Client: My target is the PhnB protein from Allobranchiibius, possibly just one domain of it. Its sequence is: MAISLNPYLNFKGRAREAMTFYASVLGGTPDLVTFAQFKMPVPAGEEENIMHGYLRTEKGLELMGADVPSTMQMNPVGGMTISLSGEADDDDELTAYWKGLSEGAKIDMPLEKAPWGAKFGQLTDKFGVPWLVNIQLEQPGS

My starting design is a 93-residue minibinder: SEAVLNEITENMVKVMAKIFARRYNLSYKDVKRFLKQLAKLIRKYYFGLEVEEEEEEPVKDFWKNLKSERVRRAYKKIEREFTIVYFRVLAMQ

Predicted complex (target, then binder):
């Protein structure tokens, strides 16, 4: 079985909303479990927050995510970016992902053709997660 | 406490076994049994306790008895995800 690599995103109470949003954009249905379902002690009002979430899309993209209890320190979200890259045949699919992720986002660089012949864009989504999309268009002579 | 962690572990095993059984089209009872046995080993390892050969046998026997490659691959995925989640549970205690 091949090695797998996937982000595990940490949120402060928004994991259900975030994972549901990513599923609506990327496809699939998230598996979400709450602190209450595990009967884990957490601060009052956080029992229905997400202990663990998992998403696998039809195309094989994988994301995990969870809420960090307010009593625990959360690592900063910044310092990393999720990249979605593909080739010319993936242009429509990646452009659709970009449009979905753009809902409520801060557009850091709009998705546009770059001087090296690719389409490139960067955004920070409405949950504070940074993304980039990089579409390698067909090169001359290919 | 140990009693609280026992209850969390039991509930986690039940919830996760139901999710995995549905996701991978497997027997709930088989997945639950595997996760119960796996959780015992992970927990002892996490707390630096020695694991005796006899304590490892139930998990080894489970793997040895899997005949289908589809089922075996599913349990590899189950073990990966469960291990990640249980380490997070233990770290929160």
């Amino acid at each position: 079985m091949a090695i797998s690599l996937n982000p595990y995103l940490n949120f402060k109470g928004r994991a259900r909303e975030a994972m549901t949003f990513y599923a609506s954009v990327l496809g699939g249905t998230p598996d979400l479990v709450t602190f209450a379902q595990f009967k884990m002690p957490v601060p009052a009002g956080e029992e229905e927050n997400i202990m663990h979430g998992y998403l696998r899309t039809e195309k094989g993209l994988e994301l995990m995510g969870a809420d960090v209890p307010s009593t625990m320190q959360m690592n900063p979200v910044g310092g990393m970016t999720i990249s979605l890259s593909g080739e010319a045949d993936d242009d429509d699919e990646l452009t659709a992902y970009w449009k979905g992720l753009s809902e409520g986002a801060k557009i850091d660089m709009p998705l546009e053709k770059a001087p090296w012949g690719a389409k490139f864009g960067q955004l920070t989504d409405k949950f504070g997660v940074p993304w980039l999309v990089n579409i390698q268009l067909e090169q001359p002579g290919s | 406490s140990e009693a609280v962690l026992n209850e969390i572990t039991e509930n986690m095993v039940k919830v996760m076994a139901k999710i995995f059984a549905r996701r991978y089209n497997l027997s709930y009872k088989d997945v639950k049994r595997f996760l119960k046995q796996l959780a015992k080993l992970i927990r002892k390892y996490y707390f630096g306790l020695e694991v005796e050969e006899e304590e490892e046998e139930p998990v080894k026997d489970f793997w040895k008895n899997l005949k289908s490659e589809r089922v075996r691959r599913a349990y590899k995925k189950i073990e990966r995800e469960f291990t990640i989640v249980y380490f997070r549970v233990l770290a929160m205690q």

Where does it sit?

Consultant: Its helices 1 and 4 lie across target strands bearing Y8, D31, M51, H52, Y54 and M64, a helix bearing F38, and loops that include M1, K39 and M40. Every structure and outcome here is computed, with no experiment to confirm it.

Client: Each round's substitutions go into the working design, the best binder so far. Is I8T worth synthesizing for tighter binding?

Consultant: Probably not; predicted binding looks unchanged. Binder I8, in helix 1, rests against target M40. Threonine keeps that contact, reaches F38 and hydrogen-bonds to the K39 backbone, perhaps offsetting its smaller hydrophobic surface.

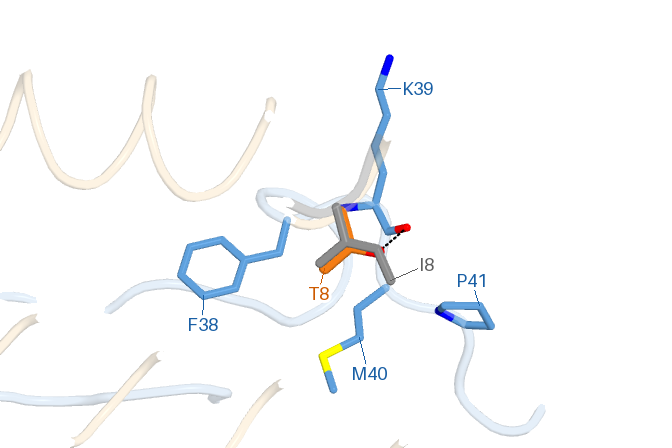
I8T beside target F38, K39, M40 and P41, with the old side chain gray, the new one orange and target residues blue. The close-ups each come from a single predicted structure, whose polar contacts are dashed; the description keeps to bonds found in a majority of the models.

Client: Is N11Q an upgrade?

Consultant: More of a sidegrade, by prediction. Both amides lie against target F38 and K39, so the extra length finds no new partner.

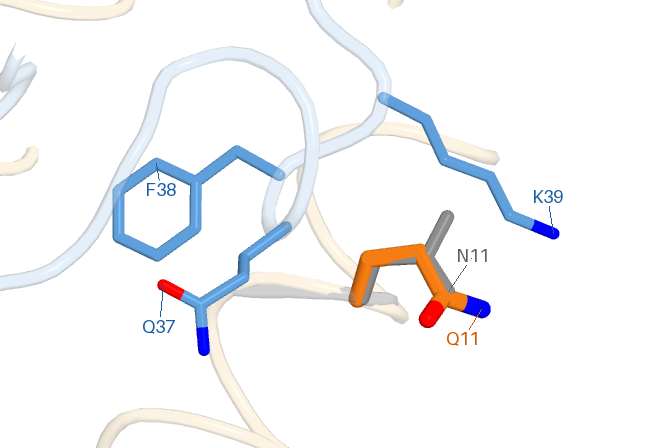
N11Q near target Q37, F38 and K39.

Client: Is M16Y likely to gain or lose affinity?

Consultant: It is predicted to lose affinity. Tyrosine keeps methionine's contact with target F38 and adds V33, but binder V15 loses target Q37, and binder R80 loses M1 and A2. The rigid ring may shift how the binder sits.

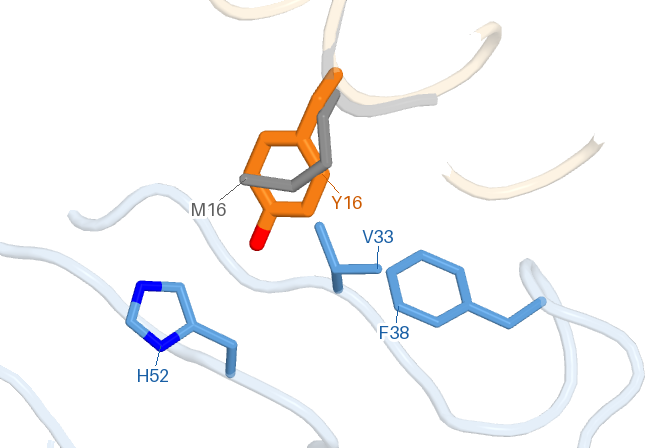
M16Y with target V33, F38 and H52.

Client: Would E7Q be preferred over the working design?

Consultant: No; neither is predicted to bind better. Binder E7 forms a salt bridge with target K39, while glutamine has no lasting contact. That bridge apparently contributes little.

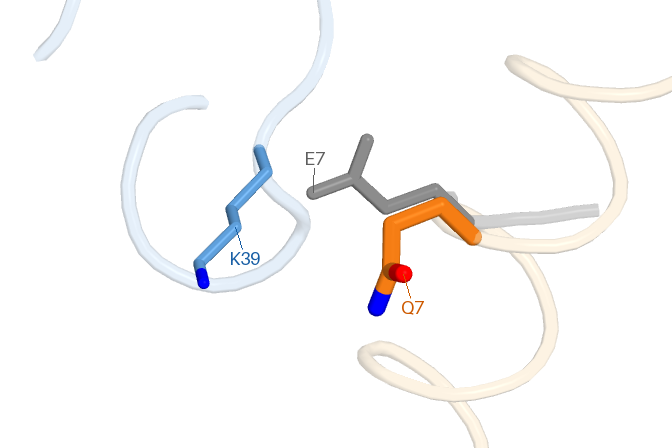
E7Q beside target K39.

Client: Does I8W hurt binding?

Consultant: Yes, severely, in the prediction. The binder can no longer be placed reliably. Tryptophan is probably too bulky for the spot beside target M40 that accepts isoleucine or threonine.

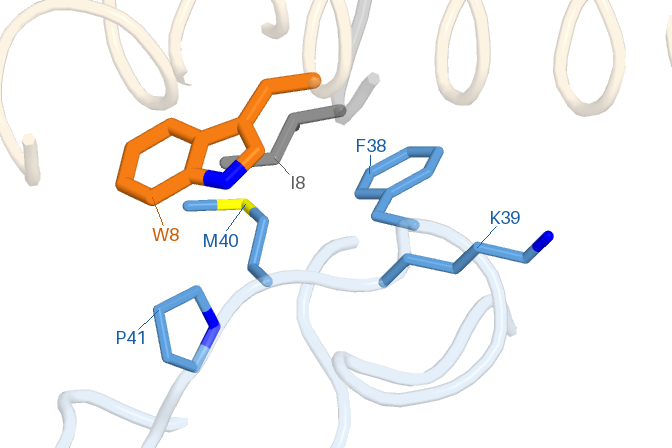
I8W with target F38, K39, M40 and P41.

Client: Weaker or stronger with I84V+V85R+Q93W?

Consultant: Much weaker, as predicted, with no dependable bound structure. In helix 4, binder I84 originally meets target Y8 and M64, and V85 meets F38 and H52; terminal Q93 only grazes M40. Forcing a long, charged arginine among those rings is a plausible cause, but the substitutions aren't separated.

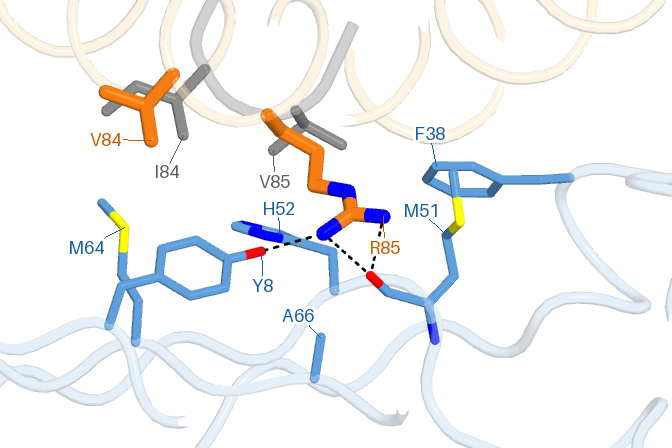
V85R and I84V near target Y8, F38, H52 and M64.

Client: Is Q37E+R72Y+R88K worth synthesizing?

Consultant: Likely yes; it is predicted to bind better and becomes the working design. Binder positions 37 and 72 make no steady target contact before or after. At 88, arginine hydrogen-bonds to target Y8 and N10, whereas lysine lies against Y8 and M51. Its aliphatic stem may suit that surface, but no single substitution can take the credit.

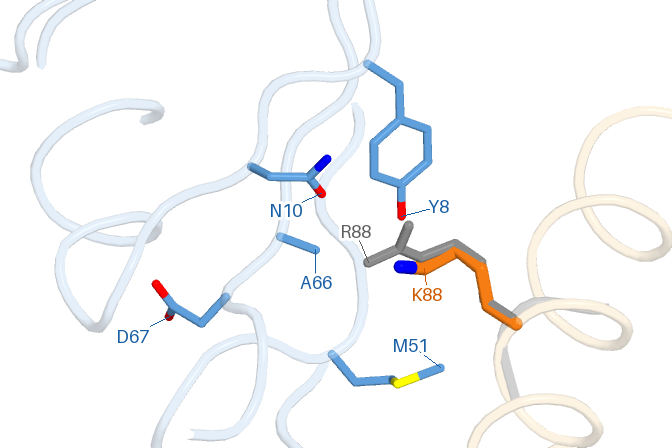
R88K with target Y8, N10 and M51.

Client: Is N11K+R80N+V85P an upgrade?

Consultant: No, a large predicted downgrade. Binder K11 brings positive charge close to target K39. N80 gives up arginine's contact with target M1 and its hydrogen bonds to A2 and S4. P85 touches target M51 and H52, but proline tends to distort helices. Any of these could contribute.

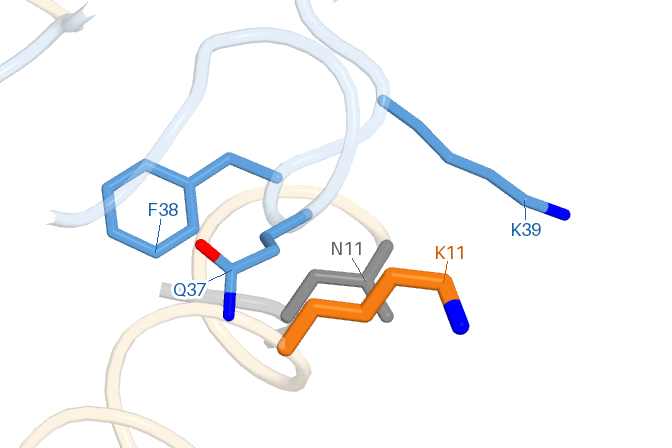
N11K near target Q37, F38 and K39.

Client: Should I84M gain or lose affinity?

Consultant: It is predicted to gain, and it joins the working design. Isoleucine at this stage touches only target Y8; methionine reaches both Y8 and M64, and binder K88 gains a hydrogen bond to Y8. A longer, flexible hydrophobic chain seems to fill this spot better, although binder V85 loses target F38.

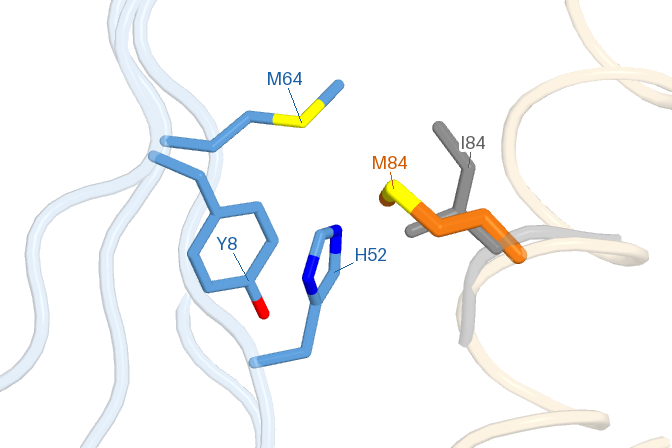
I84M with target Y8, H52 and M64.

Client: Would N11S+R80V+M92N be preferred?

Consultant: No, the working design is predicted to bind far better. Serine retains the contacts with target F38 and K39, but valine loses M1 and the A2 backbone. Binder M92 nestles among target F35, M40, M51 and M72; short, polar asparagine keeps only M40 and M72. The losses at 80 and 92 are both plausible causes.

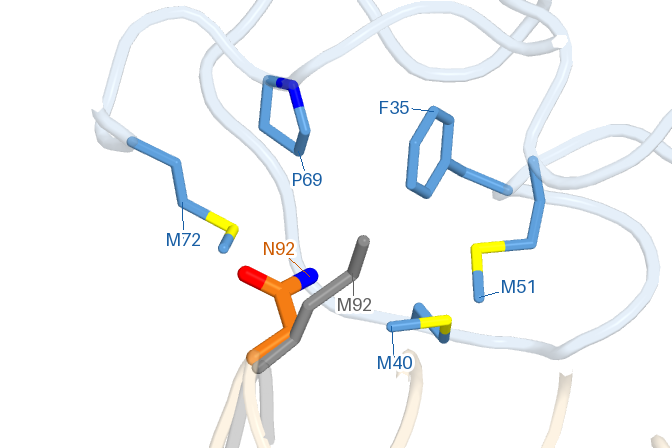
M92N among target F35, M40, M51, P69 and M72.

Client: Does I8T+K88R+M92F hurt?

Consultant: Yes, it hurts predicted binding. Threonine again hydrogen-bonds to the target K39 backbone, arginine trades target M51 for N10, and phenylalanine keeps methionine's partners while adding P69. Since I8T alone was neutral earlier, suspicion falls on the other two, though the contacts don't settle it.

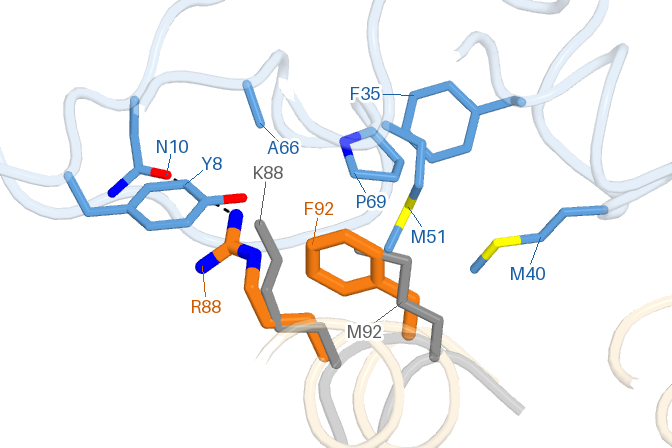
M92F and K88R near target Y8, N10, F35, M40, M51 and P69.

Client: Weaker or stronger with I8K?

Consultant: Far weaker, by prediction. Lysine only skims target F38 through P41, where isoleucine sits against M40, and binder N11 and V15 also lose contacts. With the threonine and tryptophan results, this suggests position 8 needs a compact, uncharged side chain.

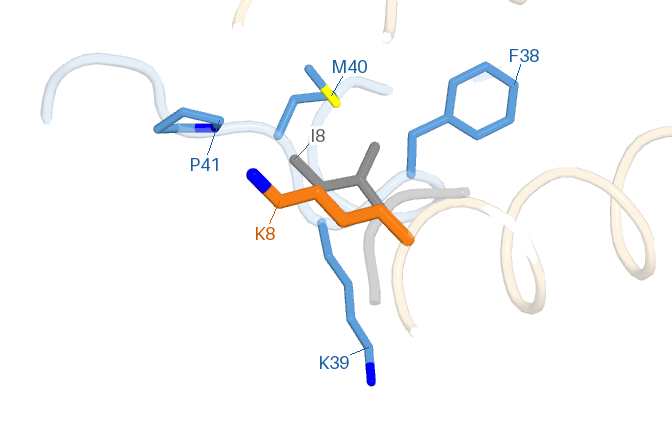
I8K beside target F38, K39, M40 and P41.

Client: Is Q93F worth synthesizing?

Consultant: No, it is predicted to bind worse. The binder's last residue goes from brushing target M40 and P41 to resting on P41. That contact doesn't explain the decline.

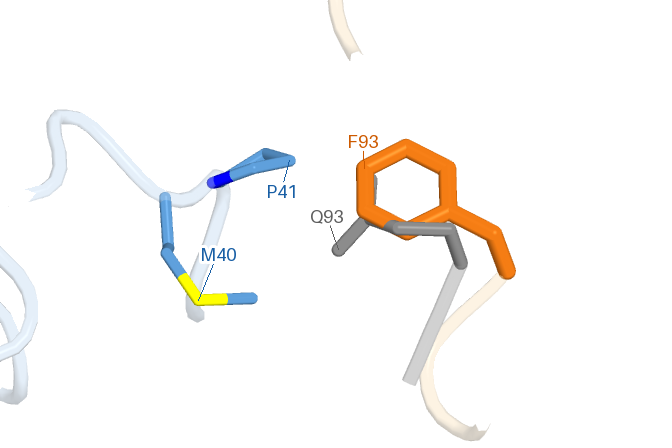
Q93F with target M40 and P41.

Client: Is E7I+I19V+R23Y an upgrade?

Consultant: No, a predicted downgrade. In helix 1, position 7 keeps target K39 without the salt bridge, and 19 still touches D31. Position 23 swaps its salt bridge with target D31 and contact with Y54 for R56. As E7Q was tolerated, the D31 bridge may be the costlier loss, though it isn't isolated.

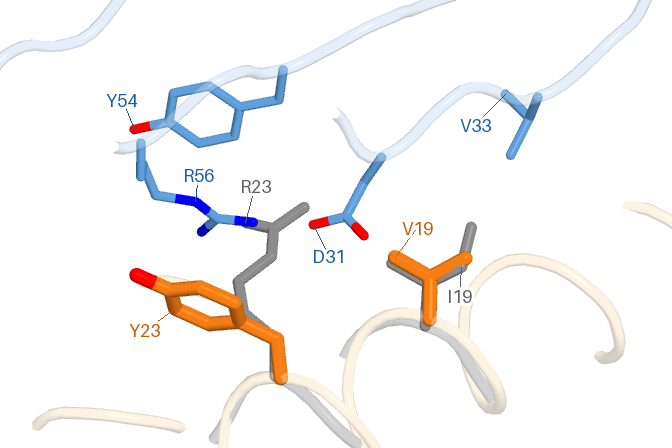
R23Y and I19V near target D31, V33, Y54 and R56.

Client: Is E81Q likely to gain or lose affinity?

Consultant: It is expected to lose affinity. Binder E81 hydrogen-bonds to target H52 and touches Y54 and M64. Glutamine keeps the bond and Y54 but loses M64. The charged carboxylate may be the better partner for histidine.

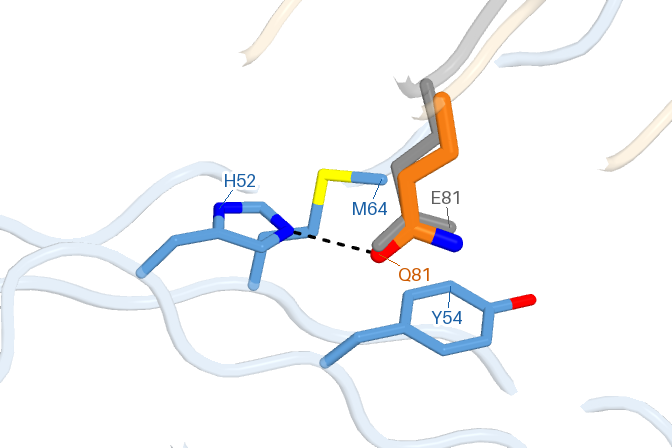
E81Q with target H52, Y54 and M64.

Client: Would E81N be preferred?

Consultant: No, the working design is predicted to bind much better. Shorter asparagine loses target H52 and Y54 and scarcely reaches M64. Alongside glutamine, this suggests that both reach and charge matter.

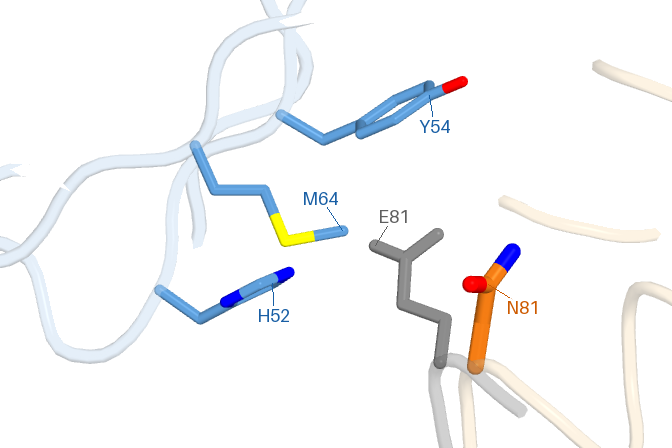
E81N with target H52, Y54 and M64.

Client: Does R23V+R80I+V85L hurt?

Consultant: Yes, predicted binding suffers greatly. Valine at 23 exchanges target D31 and Y54 for R56, isoleucine keeps M1 but loses the A2 hydrogen bond, and leucine trades M51 for F38. Removing both arginines' polar links may be responsible, though leucine could contribute.

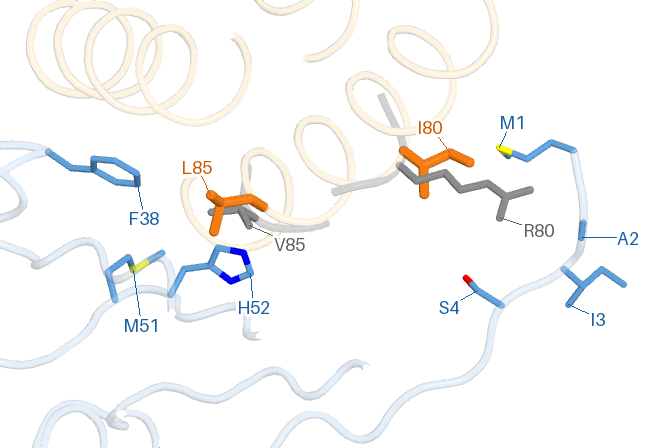
V85L and R80I near target M1, A2, F38, M51 and H52.

Client: Weaker or stronger with I8W+K88V+V89H?

Consultant: Far weaker, as modelled, with no trustworthy placement on the target. I8W alone did that earlier, so little is learned about replacing binder K88, beside target Y8 and M51, or V89, among F38, M40 and M51.

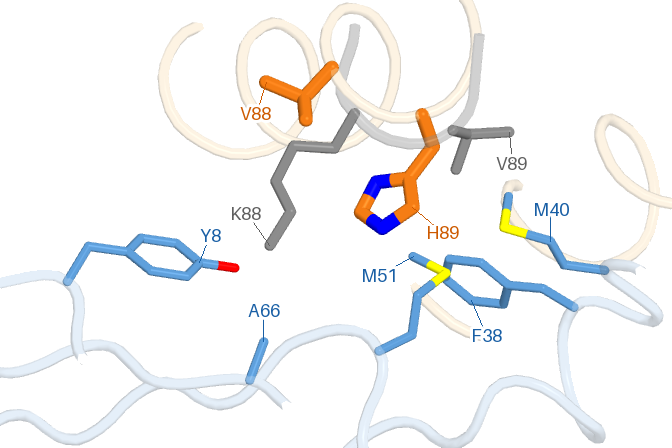
V89H and K88V near target Y8, F38, M40 and M51.

Client: Which design comes out best?

Consultant: The one carrying Q37E+R72Y+I84M+R88K, which has a confidently modelled interface and is predicted to bind far better than the start: SEAVLNEITENMVKVMAKIFARRYNLSYKDVKRFLKELAKLIRKYYFGLEVEEEEEEPVKDFWKNLKSERVYRAYKKIEREFTMVYFKVLAMQ

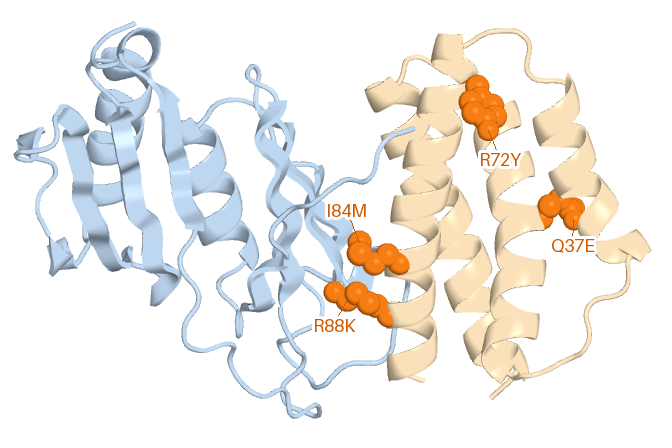
The final complex, with the target pale blue, the binder pale orange and side chains that differ from the start as orange spheres.

Client: So what does this target want from a binder?

Consultant: The predictions favor hydrophobic side chains of the right shape over its aromatic and methionine-rich surface. In helix 1, that means compact isoleucine or threonine at 8 against target M40, and binder M12, V15 and M16 around target F38. In helix 4, it means methionine at 84 spanning target Y8 and M64, valines at 85 and 89, and methionine at 92 among F35, M40, M51 and M72.

Among polar contacts, they favor glutamate at 81 for target H52. Evidence from combined substitutions also supports binder R23 for target D31, R80 for the A2 backbone, and K88 beside Y8 and M51. Positions 7 and 11 tolerate glutamine.

They disfavor tryptophan or lysine at 8, tyrosine at 16, phenylalanine at 93 and either amide at 81. Every variant altering 80 or 85 also fares much worse, though always with other substitutions. An added contact alone is no sign of tighter predicted binding.